Student: The target is a plasmid stabilization protein from Streptomyces, possibly a single domain of it, and the binder is a nanobody.

Target: MSYRIELEPAALNAAARFLKEDPVGLKTVFDALDALAQEPRPGNSSAFGAYRRLRIGPYRALYEVDDETVRVIVLHLGRTQA

Starting nanobody: QVQLQESGGGLVQPGSSLRLSCAASGFNLKVSLMHWVRQAPGKGPEWVSSILWFVNYANYATSVKGRFSISRDNPSKTLYLQMNSLRPEDSAVYYCARDAGGGGLGSGYYFDYRGQGTQVTVSS

The two are predicted to dock like this:
């Protein structure tokens, strides 16, 4: 089963901002998001209430898995301060 | 200087196809979040599609998903909207826009329009 990956506007806006600063890092982030299509609950993610958080280097994606509509909905993309 | 110029609209019959073009200059199109937005007479602007090309992400409004395709050509710095199976409700002035938000609000897209748009009329 292959989940569709959708970014809400807030997450896509953040991705666009990070892309200008860190294009290689954002490519890695989107490779990881695309991988959720085949495995929406990977080992580098953890439950966070009704949501999940995915860790990609310094980046964190907050997302929801909707098994009824077979979608992964990314609500927020953030970056930890190093 | 940011410039956007839309073209490719026209008067067509239902079921026809059109390809809209947006010539862009003054910014790095490869890493910019770009949108197509349309506005019919007496209505507010309606988001149609977005692309963040460098990371291969595109998305579409439910009303056009499966019929429209957003793309770009790096050498010509041109954004495209391929519109297939056109319907009368697709009639509007179509604009390309760079996302101007990038926002601390984080809530919605913010469209930076610079062109006059291109008219698409689908009439039986």
């Amino acid at each position: 089963m292959s989940y569709r990956i959708e970014l809400e506007p807030a997450a896509l806006n953040a991705a666009a901002r990070f892309l200008k600063e860190d294009p290689v890092g954002l490519k890695t982030v989107f490779d990881a998001l695309d991988a959720l299509a085949q495995e929406p609950r990977p080992g580098n993610s953890s439950a966070f209430g009704a949501y999940r958080r995915l860790r990609i280097g310094p980046y964190r994606a907050l997302y929801e898995v909707d098994d009824e509509t077979v979608r992964v909905i990314v609500l927020h993309l953030g970056r930890t301060q190093a | 200087q940011v410039q956007l110029q839309e073209s490719g609209g026209g008067l067509v019959q239902p079921g026809s196809s059109l390809r809209l073009s947006c010539a862009a200059s003054g910014f790095n199109l490869k890493v910019s979040l770009m949108h197509w937005v349309r506005q019919a007479p007496g209505k507010g602007p309606e988001w149609v599609s977005s692309i963040l090309w460098f990371v291969n992400y595109a998305n579409y409004a439910t009303s056009v998903k499966g019929r429209f395709s957003i793309s770009r050509d790096n050498p010509s710095k041109t954004l495209y909207l391929q519109m297939n199976s056109l319907r009368p409700e697709d009639s509007a002035v179509y604009y390309c826009a760079r996302d101007a938000g990038g926002g601390g609000l984080g809530s919605g897209y913010y469209f930076d329009y610079r062109g006059q748009g291109t008219q698409v009329t689908v009439s039986s």

Where do they meet?

Tutor: At a largely helical surface running from target P9 to F30, plus the strand from I5 to L7. Every structure and binding outcome here is computed, not measured. Residues are numbered sequentially along each chain, without an antibody scheme, and each mutant is compared with its parent, the best design so far.

Student: Is N56→Y, in the nanobody's CDR2, a gain-of-affinity mutation?

Tutor: No, predicted affinity is about unchanged. N56 has no stable contact, and tyrosine only grazes target K27, apparently too little to matter. The parent stays.

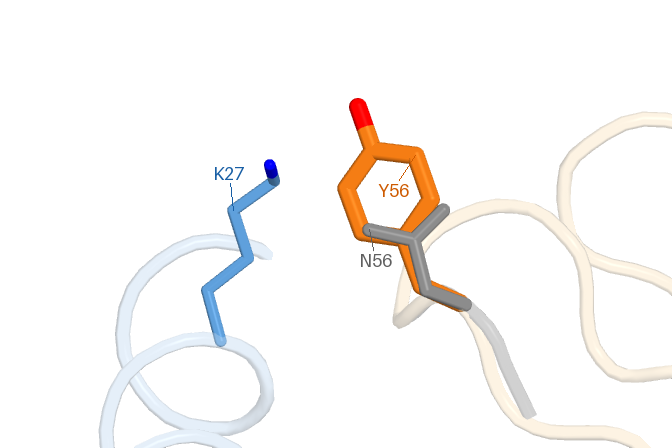
N56→Y beside target K27, with the old side chain gray, the new one orange and the target blue. In every panel, a dashed line is a polar contact in that particular model; the discussion ignores those that don't recur across predictions.

Student: So if I introduce N59→D and G106→A, does binding go down?

Tutor: Yes, predicted binding drops sharply. In the parent, N59 brushes target L7 and G106 brushes target A10. The mutant has no reliable placement, and those slight contacts don't explain why.

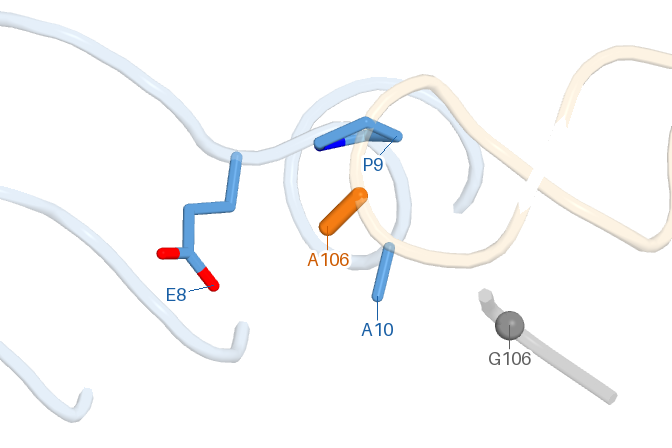
G106→A overlaid on the parent's pose, near target E8, P9 and A10.

Student: Does the F54→R mutant lose affinity?

Tutor: Yes, it is predicted to lose a great deal. F54, in CDR2, rests against target L19 and P23 and has a backbone hydrogen bond to K27. With arginine, no convincing complex emerges, perhaps because a charge suits that nonpolar patch poorly.

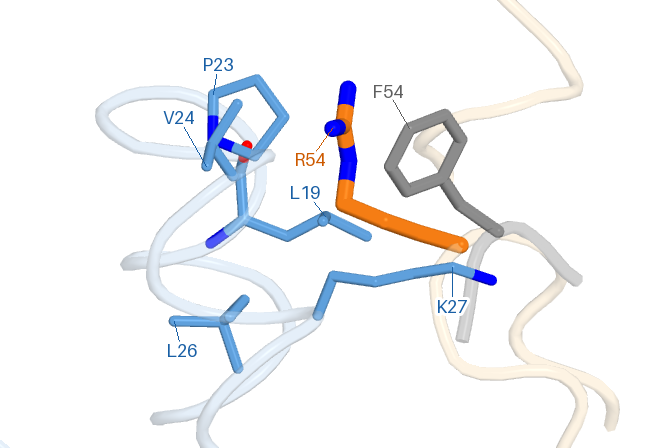
F54→R overlaid on the parent's pose, near target L19, P23 and K27.

Student: Do F54→Y and Y57→T together raise affinity?

Tutor: No, they greatly reduce predicted affinity and leave the binding mode uncertain. Y57, also in CDR2, hydrogen-bonds to the backbone of target L7 and lies against L7, L12 and F30. Threonine is probably too short to do this, though the new hydroxyl at binder position 54 may also cost something.

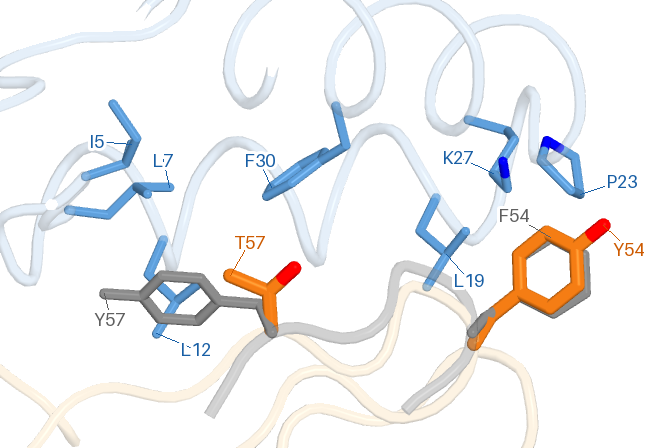
Y57→T and F54→Y, with target L7, L12, L19, P23 and F30.

Student: If I introduce G102→Q in CDR3, does binding go down?

Tutor: No, it holds roughly steady in the prediction. G102 only skims target R17, and glutamine finds no lasting partner, so there seems little at stake. The starting design remains the parent.

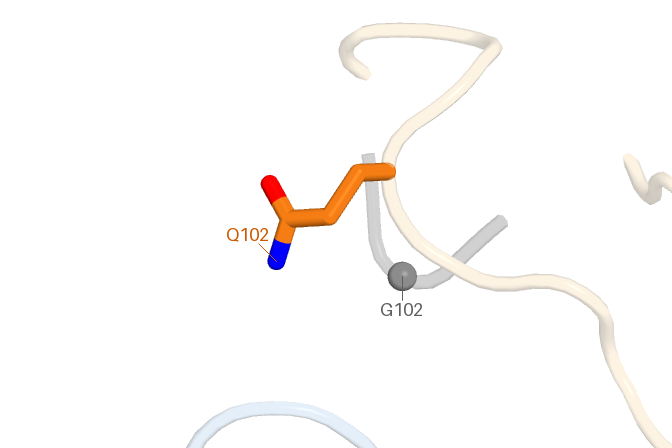
G102→Q, with the parent overlaid on the new pose and no target residue close enough to draw.

Student: Does the mutant with F54→L and G106→I lose affinity?

Tutor: No, it gains predicted affinity and becomes the parent. L54 sits against target L19 and K27, while binder V31 picks up target K20. I106 makes no stable contact. A smaller hydrophobic side chain may fit the helix more comfortably, but the two mutations come together, so neither can take the credit.

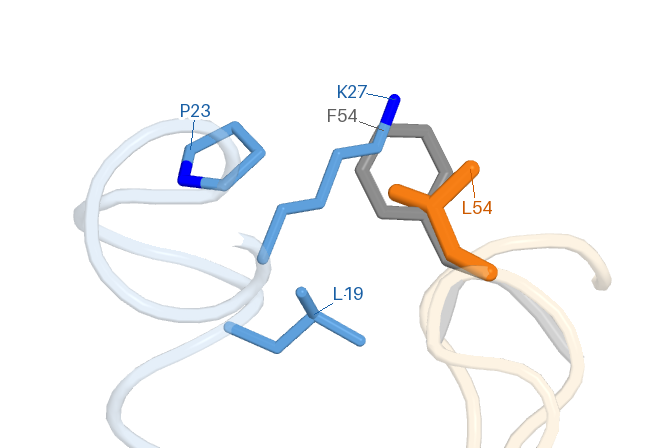
F54→L beside target L19, P23 and K27.

Student: Is L54→D with Y109→F a gain-of-affinity pair?

Tutor: No, modelled affinity falls steeply. D54 forms a salt bridge with target K27 but gives up L19. In CDR3, F109 keeps tyrosine's contacts with target P9 and L12 and adds N13. The lost hydrophobic contact is a plausible cause, though this pair alone cannot show it.

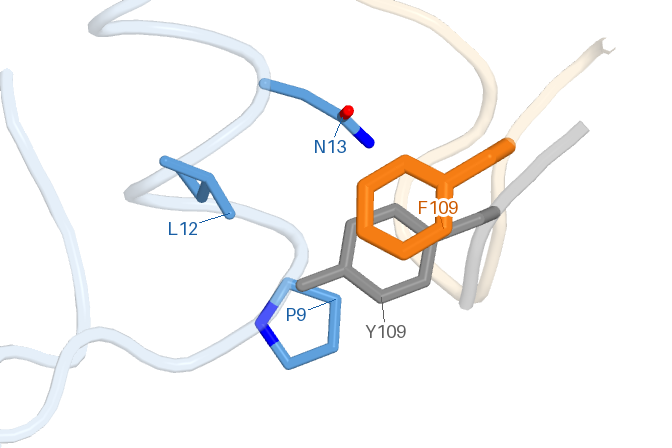
Y109→F in the double mutant, beside target P9, L12 and N13.

Student: So if I introduce only Y109→F, does binding go down?

Tutor: No, predicted binding goes up, and this is the new parent. The ring again meets target P9, L12 and N13, perhaps settling better without its hydroxyl. That points to L54→D as the previous problem: a salt bridge apparently cannot replace leucine's packing on target L19.

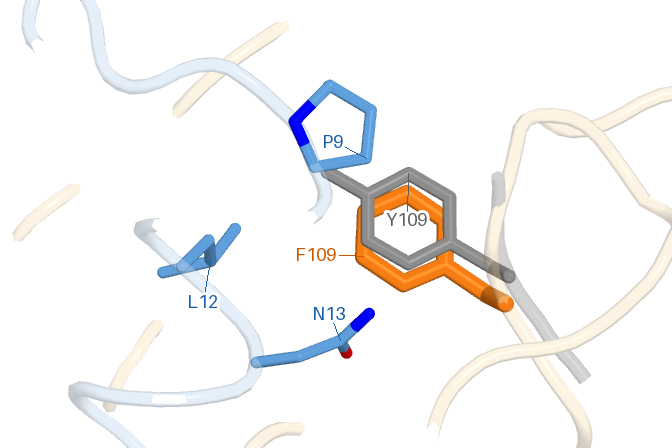
Y109→F alone, beside target P9, L12 and N13.

Student: Does the L52→N mutant lose affinity?

Tutor: Yes, the computed loss is large. L52, in CDR2, sits centrally among target L12, A15, A16, L19 and F30. The mutant cannot be placed with confidence. Asparagine is similar in size, but its amide would probably be buried among side chains that offer no hydrogen bonds.

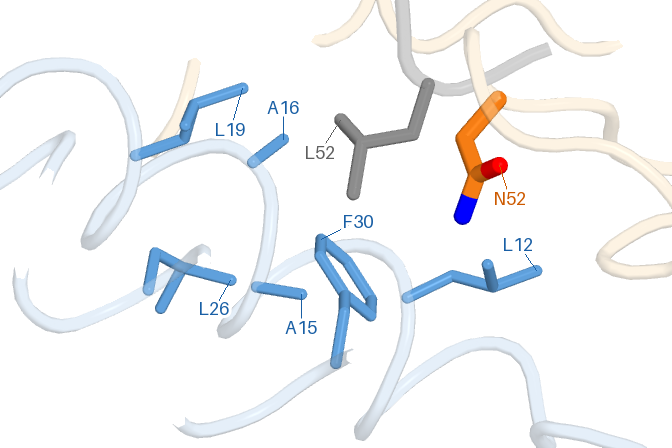
L52→N among target L12, A15, A16, L19 and F30.

Student: Does D99→T, in CDR3, improve affinity?

Tutor: No, it reduces predicted affinity. Aspartate and threonine both make only glancing contact with target N13, so the contacts leave this unexplained.

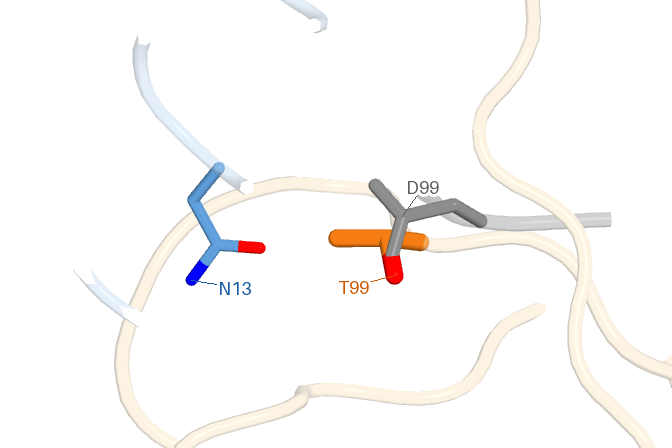
D99→T beside target N13.

Student: If I introduce S32→G in CDR1, does binding go down?

Tutor: Yes, modelled binding drops a long way. Serine lightly touches target L19 and K20, whereas glycine keeps no contact, and binder L52 loses target A15. Glycine's flexibility may loosen a loop that supports the central packing.

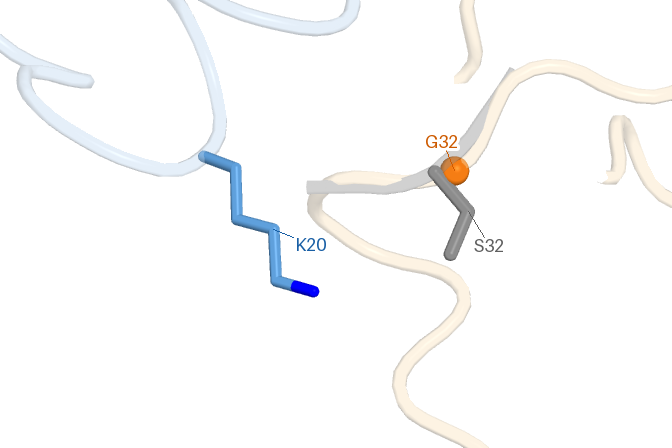
S32→G near target K20.

Student: Does the mutant carrying V31→D and G102→D lose affinity?

Tutor: Yes, a lot, according to the prediction. V31, in CDR1, nestles against target L19, K20 and P23, while aspartate here merely skims L19 and K20. Binder position 102 has no stable contact before or after. The disturbance spreads: binder L52 loses target F30, binder L54 loses target P23, and binder G108 loses its backbone hydrogen bond to target N13. Either mutation could contribute.

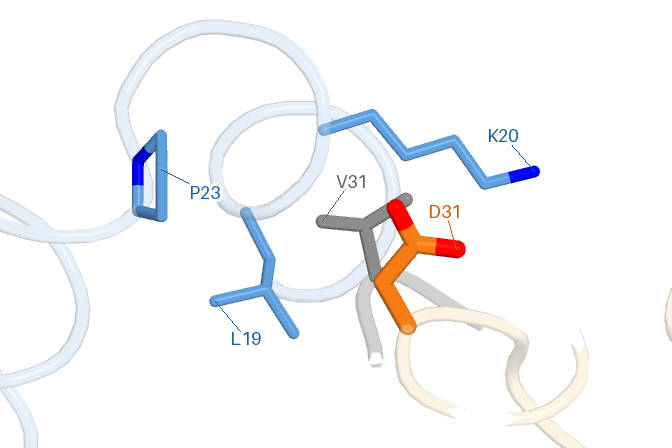
V31→D beside target L19, K20 and P23.

Student: Is L33→E with S50→L a gain-of-affinity combination?

Tutor: No, predicted affinity is far lower, with no dependable bound arrangement. L33, in CDR1, covers target L12 and A16, and binder S50 just reaches target L12. Glutamate would put a charge on a nonpolar surface, and the larger leucine might crowd it, but their effects can't be separated.

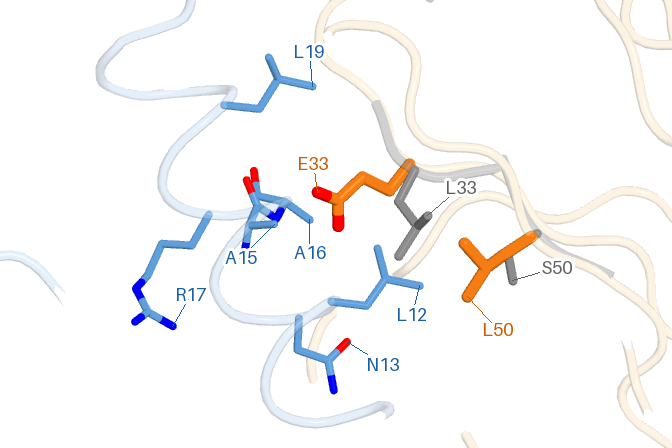
L33→E and S50→L overlaid on the parent's pose, near target L12, N13 and A16.

Student: And with L33→R and Y57→V, does binding go down?

Tutor: Yes, it drops heavily in the model, and the nanobody shifts. R33 hydrogen-bonds to target N13 and keeps A16 but leaves L12. V57 retains only target F30, losing the bond to the strand. Binder V31 also comes off target L19 and K20, and binder L52 off target L12. The new hydrogen bond seems poor compensation for so much packing.

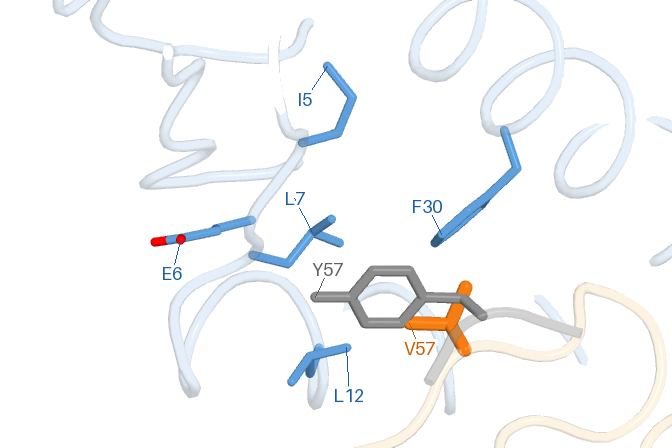
Y57→V with target I5, E6, L7, L12 and F30.

Student: Does the mutant with K30→G and V31→D lose affinity?

Tutor: Yes, predicted affinity is lost. Binder position 30 grazes target L19 either way. D31 now rests on target K20, with a salt bridge and a backbone hydrogen bond, but valine's packing on L19 and P23 is gone. That may be a poor trade, though the glycine could matter too.

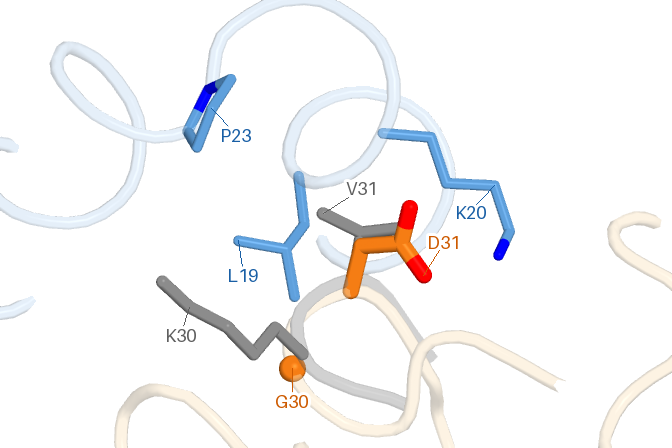
V31→D and K30→G near target L19, K20 and P23.

Student: Do L54→I and F109→L increase affinity?

Tutor: No, they cut computed affinity severely. In this parent L54 touches target L19 and P23, and isoleucine keeps only L19. L109 holds none of the ring's contacts with target P9, L12 and N13, and binder L52 loses target L12. Both replacements are hydrophobic, so shape and reach appear to matter as well.

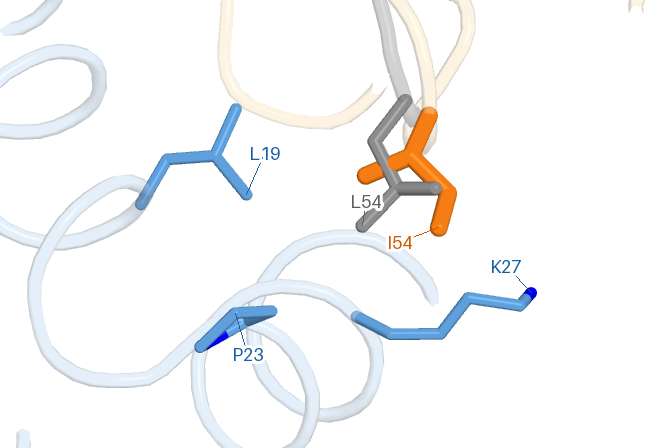
L54→I beside target L19, P23 and K27.

Student: So if I introduce L33→I, does binding go down?

Tutor: Yes, predicted binding drops sharply. Isoleucine keeps target L12 and A16 and adds N13. However, binder G108 and F109 both lose their hold on that asparagine, and binder L54 loses target P23. Branching nearer the backbone may nudge the neighbors out of position, so a contact gained locally can cost others elsewhere.

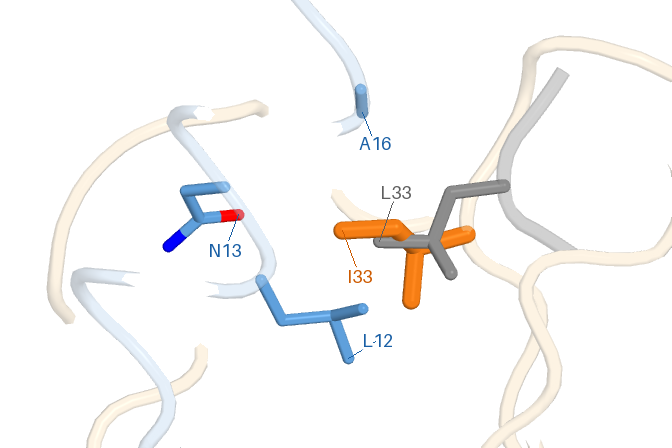
L33→I beside target L12, N13 and A16.

Student: Does the mutant with V55→K and G108→L lose affinity?

Tutor: Yes, a large loss is predicted, and its placement is unreliable. V55, in CDR2, leans on target K27 and F30, where lysine might meet charge repulsion. G108 has the backbone hydrogen bond to target N13, which may depend on a loop shape that leucine can't adopt. Either or both could be responsible.

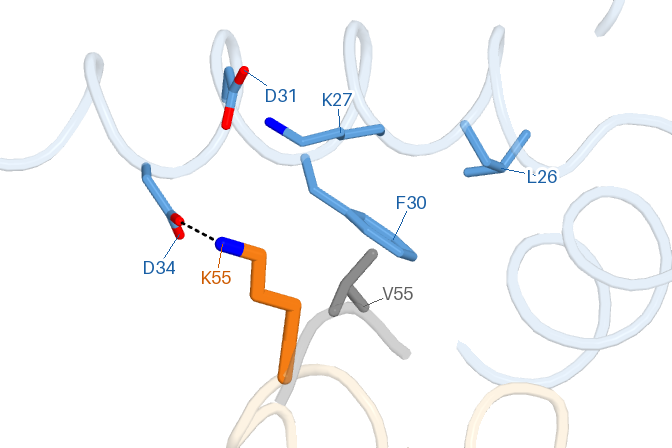
V55→K near target L26, K27, F30, D31 and D34.

Student: Is V31→D by itself a gain-of-affinity mutation?

Tutor: No, it reduces predicted affinity. Aspartate again makes a salt bridge and backbone hydrogen bond with target K20, at the expense of L19 and P23, so valine's broader nonpolar contact seems more valuable. The loss resembles that of the pairing with K30→G. The larger one with G102→D suggests that the second aspartate adds a cost of its own.

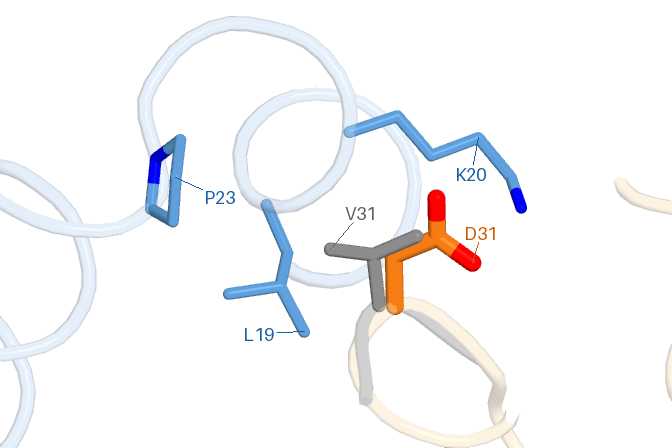
V31→D alone, beside target L19, K20 and P23.

Student: Which design comes out best overall?

Tutor: The one carrying F54→L, G106→I and Y109→F. It is predicted to bind far better than the starting nanobody, and its interface is modelled with confidence.

Its sequence is: QVQLQESGGGLVQPGSSLRLSCAASGFNLKVSLMHWVRQAPGKGPEWVSSILWLVNYANYATSVKGRFSISRDNPSKTLYLQMNSLRPEDSAVYYCARDAGGGGLISGFYFDYRGQGTQVTVSS

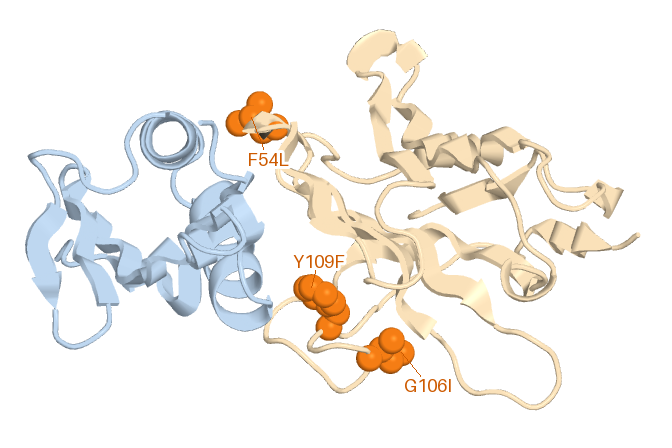
The final complex, with the target pale blue, the binder pale orange and the side chains changed from the start as orange spheres.

Student: What does this target want from a binder, then?

Tutor: The predictions favor closely fitted nonpolar side chains over its helical surface. Binder L52 takes the center, with L33 beside it on target L12 and A16. Binder V31 and L54 cover target L19 and P23, and binder V55 meets target K27 and F30.

They also favor an aromatic ring on each flank: binder Y57, which hydrogen-bonds to the target's L7 backbone, and phenylalanine over tyrosine at binder position 109, against target P9, L12 and N13. Keeping binder G108 preserves the bond to target N13, although G108, V55 and Y57 are only ever changed alongside something else. Binder S32 and D99 look worth keeping despite their light contacts.

What they disfavor is charge or polarity in place of the hydrophobic contacts, even when a salt bridge to target K20 or K27 is available. They also count against glycine at binder position 32, and even against exchanging leucine for isoleucine at 33.